Client: The target is an endonuclease from Kanagawavirus.

Target sequence: MKIILMYTPPHISNLGTKFEYEHKAIWELFIDTESKTNLPFGHVDIFTFHTRPTKRQIRQAKKQHRKNVVESIELREWEDSWEGIHCDIIGL

Starting minibinder sequence: SIEVTVSVDENGKLSIFIADEDGAPVLVTVDDDGRRISIYYGDDDEDDDELYDSFLSLRDVYIEISNVFKDNPDLAAQYTVTLDDNGNLTITPN

Predicted structure:
């Protein structure tokens, strides 16, 4: 399991126009379980926070990610359908 | 101890790598909009909560970048680094 925490600072898009929009700071926690021999591909989750996530929030995200990995494998084994629910994948 | 490595890629984009012996490494990248900072954890399942307590805050990152700019006036001329009243770190091209 690989964990990346990313921070995007607050910024303003379209400054000085009628489409001006203030963006708040965003923290993104990326949790990636790499593909293994018996899995067709890896699984990635993104958890979004308005403040730096605490260690408790990171643990909860890791727990949810492990659950999502199990659910993703089960869906794949029974349905070869992109209409099924997938967790997000980072690494395009 | 803290090691800091500065690099500029072929396109002129700034990257600052901050390695803390006891904490998670920090990669600071400045994209075209000056909006990205990446903080990397290790690639294993760590149950050690003390590691999370030891990794650098945005204020610590601001201090390290400010020290880099003191030693590199050319970089200081190209970028503005700011820590606002809410503790938000911003790096913008001049």
């Amino acid at each position: 399991m690989k964990i990346i925490l990313m921070y995007t600072p607050p910024h303003i898009s379209n400054l000085g126009t009628k489409f001006e929009y203030e963006h708040k700071a965003i923290w993104e926690l990326f949790i990636d379980t790499e593909s293994k021999t018996n899995l067709p591909f890896g699984h990635v989750d993104i958890f979004t926070f308005h403040t730096r996530p605490t260690k408790r929030q990171i643990r909860q995200a890791k727990k949810q990610h492990r659950k999502n990995v199990v659910e993703s494998i089960e869906l794949r084994e029974w349905e070869d359908s992109w209409e099924g629910i997938h967790c997000d994948i980072i690494g395009l | 101890s803290i090691e800091v490595t500065v690099s500029v890629d072929e396109n002129g984009k700034l990257s600052i790598f901050i390695a803390d012996e006891d904490g998670a490494p920090v990669l600071v990248t400045v994209d075209d909009d000056g909006r990205r900072i990446s903080i990397y954890y290790g690639d294993d399942d760590e149950d050690d909560d003390e590691l999370y307590d030891s990794f650098l805050s945005l204020r610590d990152v601001y201090i390290e970048i400010s020290n880099v700019f003191k030693d590199n006036p050319d970089l200081a001329a190209q970028y503005t680094v700011t820590l606002d009243d809410n503790g938000n770190l911003t790096i913008t091209p001049n």

Consultant: Every structure and every effect on binding we discuss is a computational prediction, not a measurement.

Client: What does D43S/D45E/L56I/L58V do to the starting binder?

Consultant: It is predicted to be strongly deleterious, and the variant cannot be placed reliably on the target. In the parent, helix residue Leu58 rests against target Tyr7 and Trp27, and loop residue Leu56 hydrogen-bonds through its backbone to target Arg52. Both loop aspartates only graze the target. A shorter valine may fall short of the aromatic rings, but its effect is not isolated.

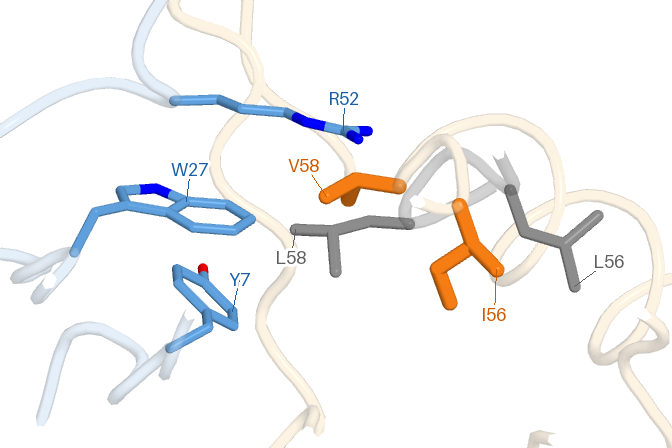
L58V and L56I near target Tyr7, Trp27 and Arg52, with old side chains gray, new ones orange and target residues blue. Throughout, dashed lines are the polar contacts of just the one model drawn; the text goes by what most predictions agree on, which may be fewer bonds.

Client: How about R35D/I37W/L56E?

Consultant: This is also predicted to be strongly deleterious, with no dependable binding mode. On the parent's interface strand, Arg35 touches target Pro9 and hydrogen-bonds to His11, while Ile37 pairs its backbone with target Tyr7. Reversing a charge, enlarging a strand residue and putting an acid in place of Leu56 could each contribute.

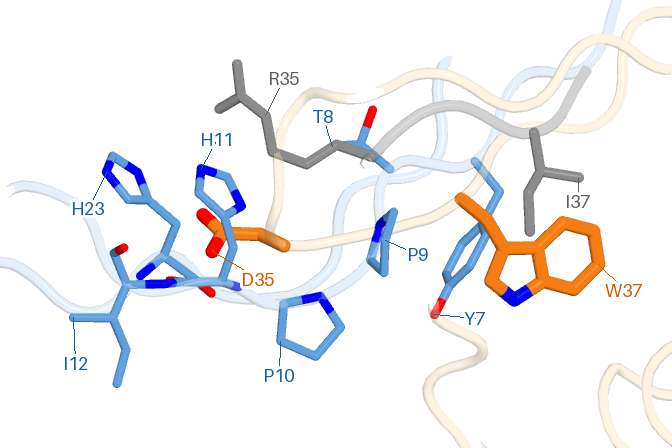
R35D and I37W overlaid on the parent's pose, with target Tyr7, Pro9 and His11.

Client: And D44E/D49E?

Consultant: The pair is predicted to be strongly deleterious. The parent's loop residue Asp44 forms a backbone hydrogen bond with target Met1, and its helix residue Asp49 forms a salt bridge with target Arg59. Glutamate keeps the charge and adds only a methylene, so these contacts do not explain why the variant lacks a reliable pose.

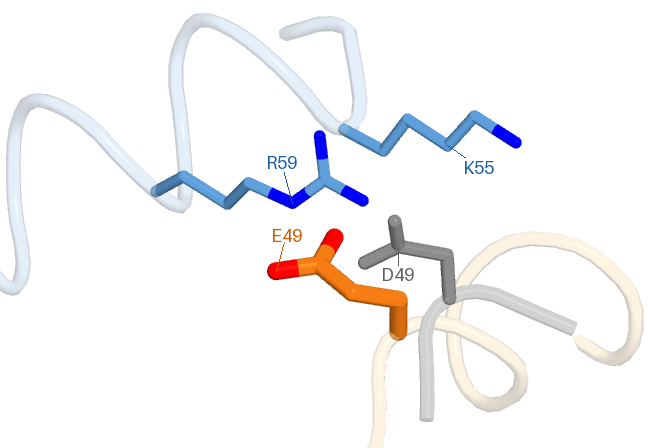
D49E overlaid on the parent's pose, beside target Lys55 and Arg59.

Client: What happens with E46S/L89I?

Consultant: The prediction is strongly deleterious, and the binder's position becomes uncertain. In the parent, loop residue Glu46 only brushes target Lys62, and strand residue Leu89 bonds through its backbone to target Tyr7. Isoleucine branches closer to the backbone and might disturb that geometry, though neither mutation is tested alone.

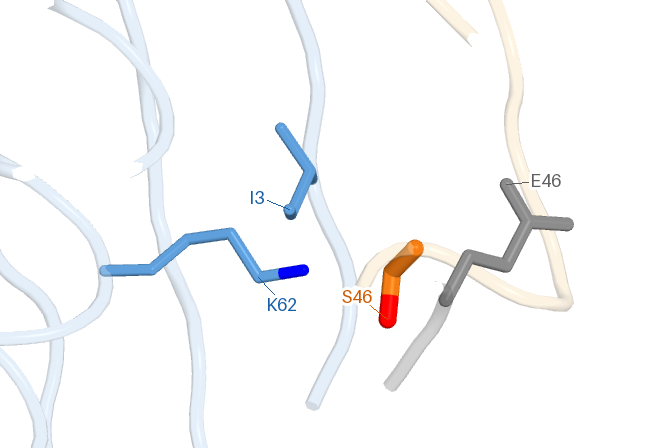
E46S overlaid on the parent's pose, near target Ile3 and Lys62.

Client: What about I39F/D45K/L56I?

Consultant: Together they are predicted to be strongly deleterious. The parent's Ile39 meets target Leu5 through both backbone pairing and side-chain contact. The variant puts a ring there, reverses a peripheral loop charge and reshapes the residue bonded to target Arg52. Without a trustworthy complex, the cause stays open.

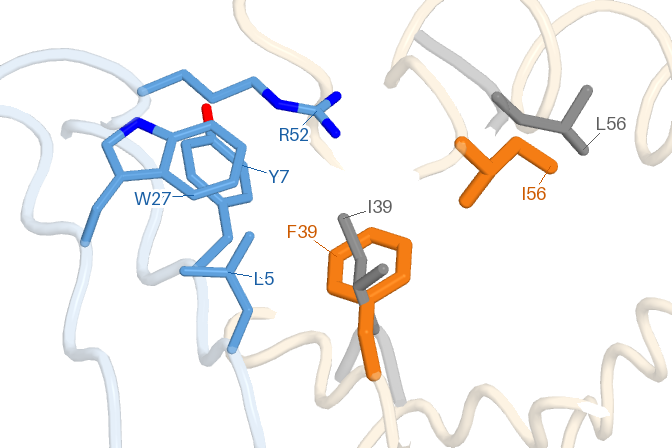
I39F and L56I with target Leu5, Tyr7, Trp27 and Arg52.

Client: How does Y41K/D45Y/E46R/D84S fare?

Consultant: It is predicted to be strongly deleterious, with no settled placement. The parent's Tyr41 pairs with target Ile3 and lies against both Ile3 and Ile58, a nonpolar patch that probably suits lysine poorly. Binder Asp45 and Glu46 sit near target Arg66 and Lys62, so losing their negative charge may also matter. Binder Asp84 has no lasting contact.

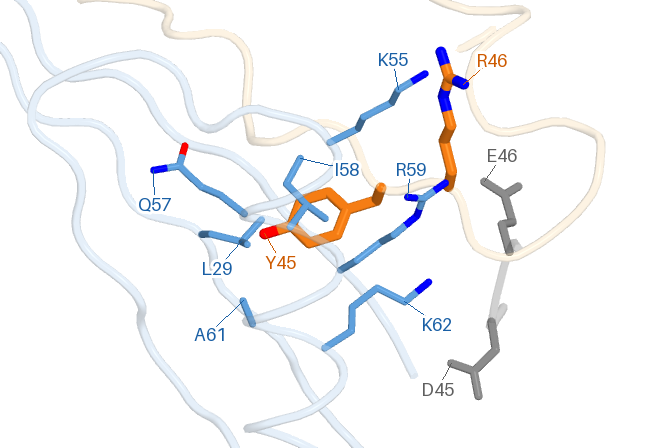
D45Y and E46R overlaid on the parent's pose, with target Lys55, Ile58, Arg59 and Lys62.

Client: And D43T/D44R/Y52W?

Consultant: That variant is predicted to be deleterious. On the binder's helix, Tyr52 contacts target Lys55 and Ile58, whereas Trp52 contacts Ile3 and Ile58. Binder Thr43 stays marginal, and Arg44 loses the backbone bond to target Met1. Despite some new side-chain contacts, binder Ile37 and Ile39 no longer pair with the backbones of target Tyr7 and Leu5. That loss plausibly outweighs the added packing.

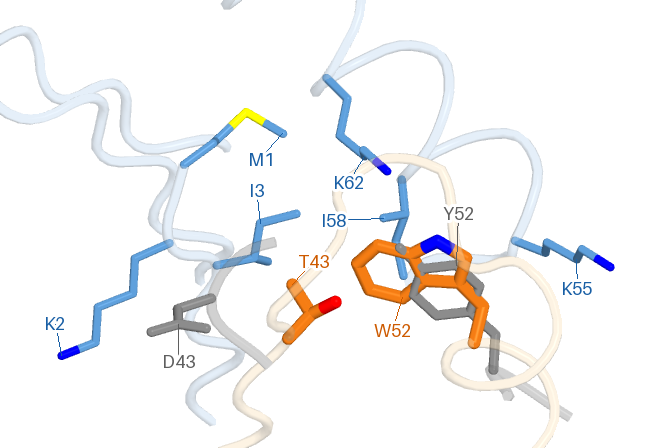
Y52W and D43T with target Met1, Ile3, Lys55 and Ile58.

Client: What comes of I39Y/E46M/S57H?

Consultant: A strongly deleterious effect is predicted, and no clear pose emerges. Tyrosine replaces the isoleucine lying against target Leu5, while the binder's loop residues Glu46 and Ser57 only skim target Lys62 and Arg52. Burying a hydroxyl without a partner could be costly, but that is conjecture.

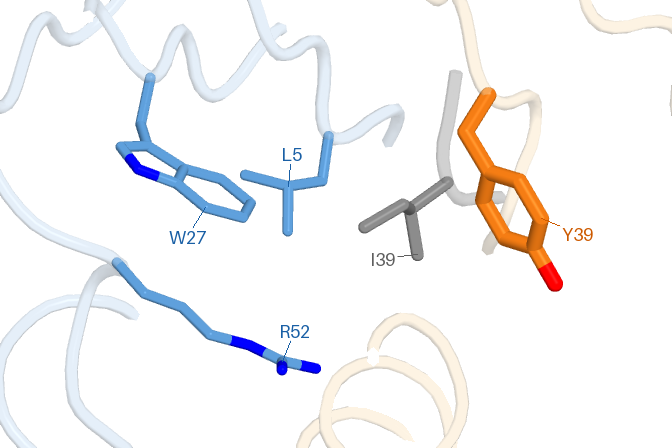
I39Y beside target Leu5, Trp27 and Arg52.

Client: What about I39E/N67E?

Consultant: It too is predicted to be strongly deleterious, leaving the complex undefined. Binder Asn67 makes no steady contact, so suspicion falls on the charge introduced beside nonpolar target Leu5. An effect of N67E on the binder's own helix cannot be excluded.

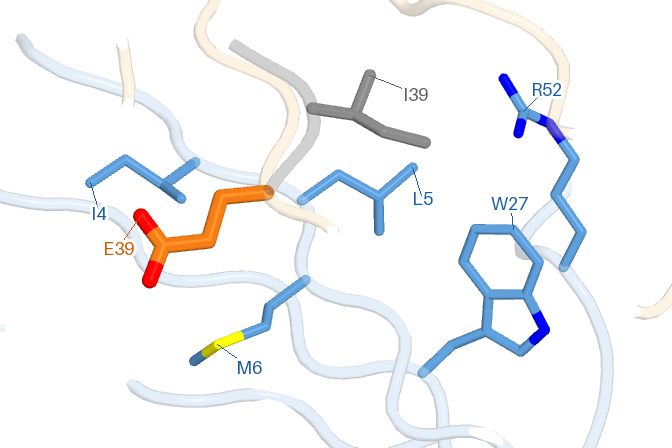
I39E among target Ile4, Leu5, Met6, Trp27 and Arg52.

Client: And I39G/L58A?

Consultant: These mutations are predicted to be strongly deleterious, so the starting design remains the parent. They strip away side chains that meet target Leu5, Tyr7 and Trp27, and glycine also tends to destabilize strands. Either could explain the absence of a convincing pose.

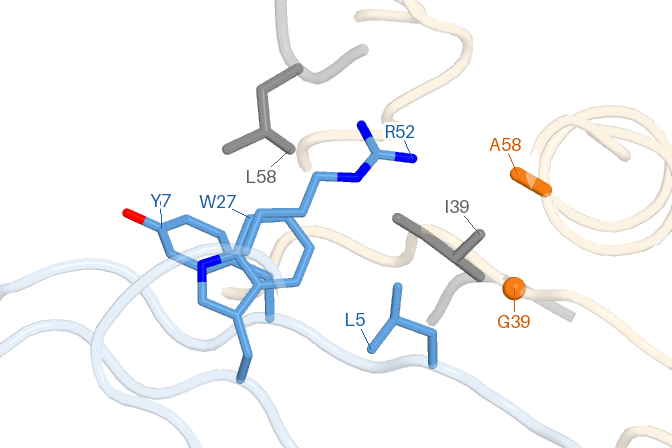
I39G and L58A with target Leu5, Tyr7, Trp27 and Arg52.

Client: How does I39W/D44E fare?

Consultant: It is predicted to be beneficial and becomes the parent. Binder Trp39 keeps the backbone pairing and contact with target Leu5, and also reaches Tyr7 and Trp27. Binder Glu44 gives up the bond to target Met1. Elsewhere, binder Asp48 gains a salt bridge to target Lys62, while binder Phe55 loses contact with target Arg52. The broad indole covering a hydrophobic patch is the likeliest source of the gain, though the mutations arrive together. The earlier phenylalanine and tyrosine had different companions, so we cannot rank the rings themselves.

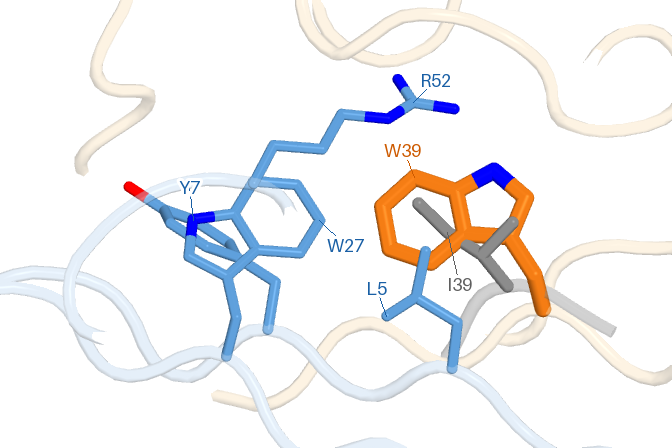
I39W with target Leu5, Tyr7, Trp27 and Arg52.

Client: What does D49E/E50Q/F55A do to that parent?

Consultant: The combination is predicted to be beneficial, and it is carried forward. Binder Asp49 bridges to target Lys55 in this parent, whereas the longer Glu49 lies along target Arg59 and forms a salt bridge there. Binder position 50 has no steady contact before or after. Ala55 gives up phenylalanine's contact with target Leu5, and binder Trp39 now reaches target Arg52, perhaps because there is more room. The design now holds both D44E and D49E, predicted to be strongly deleterious in the starting binder, so their effect appears to depend on the surrounding sequence.

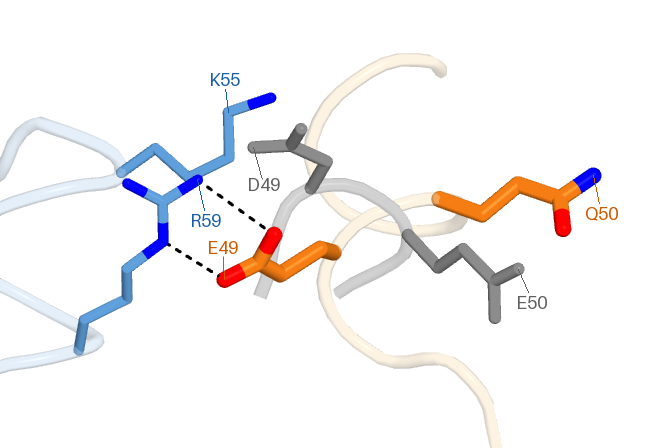
D49E and E50Q near target Lys55 and Arg59.

Client: And R36I/L58V/N88T?

Consultant: This variant is predicted to be strongly deleterious and has no reliable placement. The parent's Arg36 contacts target Met6, its Asn88 contacts target Pro10, and its Leu58 contacts target Tyr7 and Trp27. L58V again appears in a losing variant, which fits a need for leucine's reach without proving it.

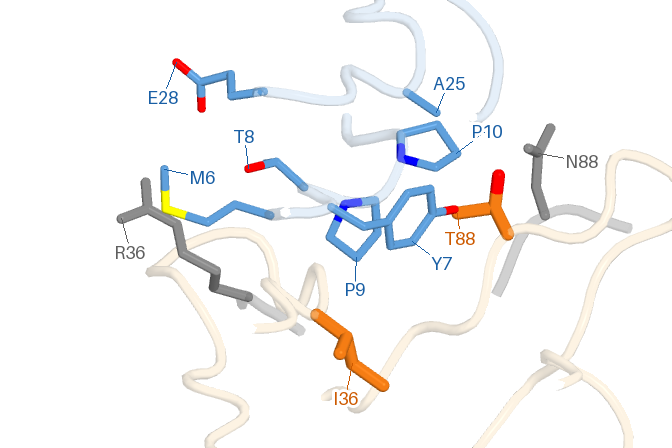
R36I and N88T overlaid on the parent's pose, with target Met6, Pro9 and Pro10.

Client: What about Y41I/D48G?

Consultant: The prediction is strongly deleterious. Binder Ile41 keeps tyrosine's backbone pairing and contact with target Ile3, but Gly48 loses the salt bridge to target Lys62. The binder shifts, separating its Glu49 from target Arg59 and its Trp39 from target Arg52. Glycine may both loosen the helix and remove a charge suited to this basic surface, although the smaller residue at 41 could contribute.

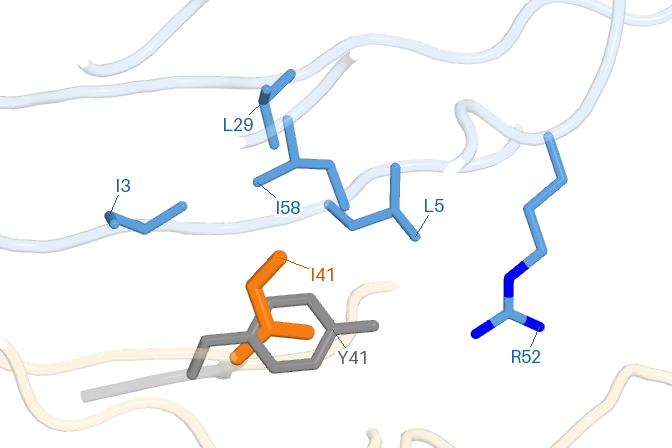
Y41I with target Ile3, Leu5, Leu29, Arg52 and Ile58.

Client: What happens with Y52F/L58I/N88R?

Consultant: They are predicted to be strongly deleterious, with no credible complex. The parent's Tyr52 hydrogen-bonds to the backbone of target Pro53 and rests against Thr54, Lys55 and Ile58. Phenylalanine lacks the hydroxyl for that bond. Meanwhile, L58I changes the shape facing target Tyr7 and Trp27, and N88R puts a long, charged side chain by target Pro10. These effects cannot be separated.

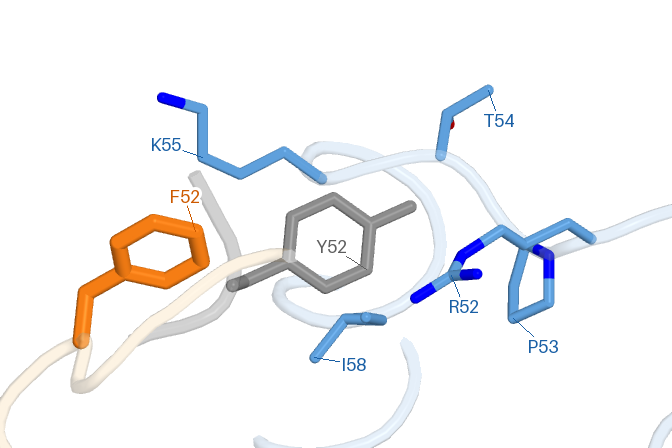
Y52F overlaid on the parent's pose, with target Pro53, Thr54, Lys55 and Ile58.

Client: And R36I/S38L/Y52L/N88T?

Consultant: This set is predicted to be beneficial and becomes the parent. The pose shifts, and binder Leu38, where serine made only glancing contact, takes over from Ile37 in pairing with and lying against target Tyr7. Binder Ile37 moves to target Met6 and Thr8, while Ile36 leaves arginine's Met6 contact and just brushes target Pro9. Binder Leu52 keeps contact with target Ile58 and bonds through its backbone to target Arg52, so the tyrosine hydroxyl is dispensable in this pose. Binder Thr88 stays on target Pro10.

In effect, the binder's strand slips by one residue, pairing through positions 38, 40 and 42 instead of 37, 39 and 41. Side chains alternate sides along a strand, so their partners change too: binder Tyr40 now meets target Leu5 and Trp27, and binder Trp39 meets target Met6. A nonpolar Leu38 may favor this register.

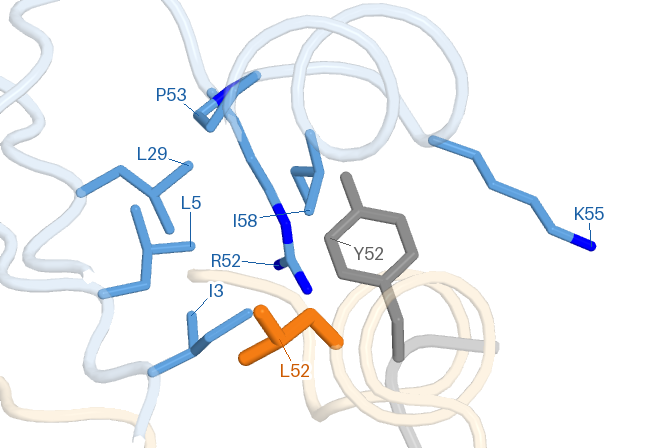
Y52L with target Ile3, Leu5, Arg52, Pro53 and Ile58.

Client: What does L38S/L52Y/T88N do?

Consultant: It is predicted to be strongly deleterious, and the parent stays. These reversions replace the leucines facing target Tyr7 and Ile58 and the threonine by target Pro10, and the pose becomes uncertain. Only R36I remains from the previous set, so it cannot produce that gain alone. At least one of the other three matters, but we cannot say which.

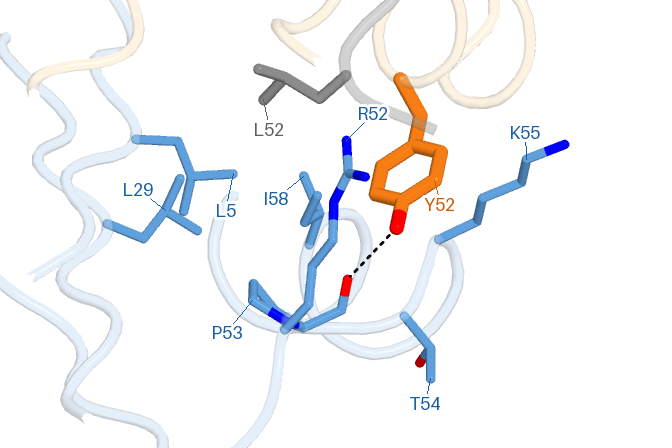
L52Y with target Arg52, Pro53, Thr54, Lys55 and Ile58.

Client: Which design is best overall?

Consultant: The one carrying R36I/S38L/I39W/D44E/D49E/E50Q/Y52L/F55A/N88T. Together these are predicted to be strongly beneficial relative to the start, and the interface is modelled with confidence.

Final sequence: SIEVTVSVDENGKLSIFIADEDGAPVLVTVDDDGRIILWYYGDEDEDDEQLLDSALSLRDVYIEISNVFKDNPDLAAQYTVTLDDNGTLTITPN

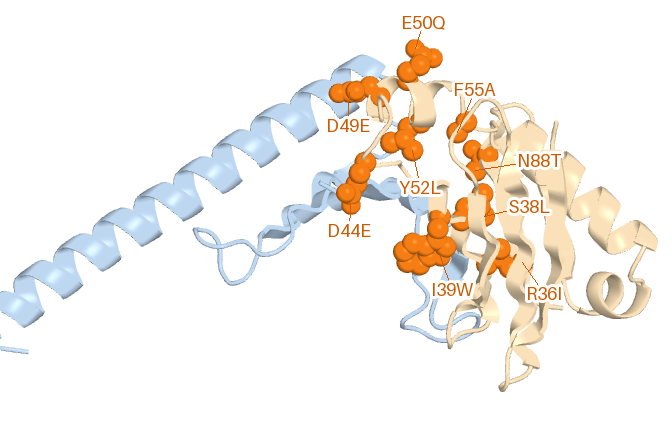
The whole final complex, with the target pale blue, the binder pale orange and side chains that differ from the start as orange spheres.

Client: So what does this target want from a binder?

Consultant: The predictions favor a strand that pairs with the backbone of target Ile3, Leu5 and Tyr7, here through binder Gly42, Tyr40 and Leu38. Both faces carry nonpolar or aromatic side chains. Binder Leu38 and Tyr40, helped by Leu58, cover target Leu5, Tyr7 and Trp27, while binder Ile37, Trp39 and Tyr41 cover target Thr8, Met6 and Ile4. At one end, binder Arg35 hydrogen-bonds to target His11, Thr88 meets target Pro10, and Leu89 holds target Tyr7.

Against the target's basic helix, they favor acidic and polar residues: binder Glu49 bridges to target Lys62, and Gln50 and Asp53 meet target Lys55. Nonpolar binder Leu52 covers target Ile58, and the binder's backbone at 52, 55 and 56 engages target Arg52.

They disfavor variants with charge at binder positions 39 or 41, glycine at 39 or 48, or a shorter or differently branched residue in place of Leu58. Those warnings all come from combined mutations in the earlier strand register, so check which target residues a position faces before applying them.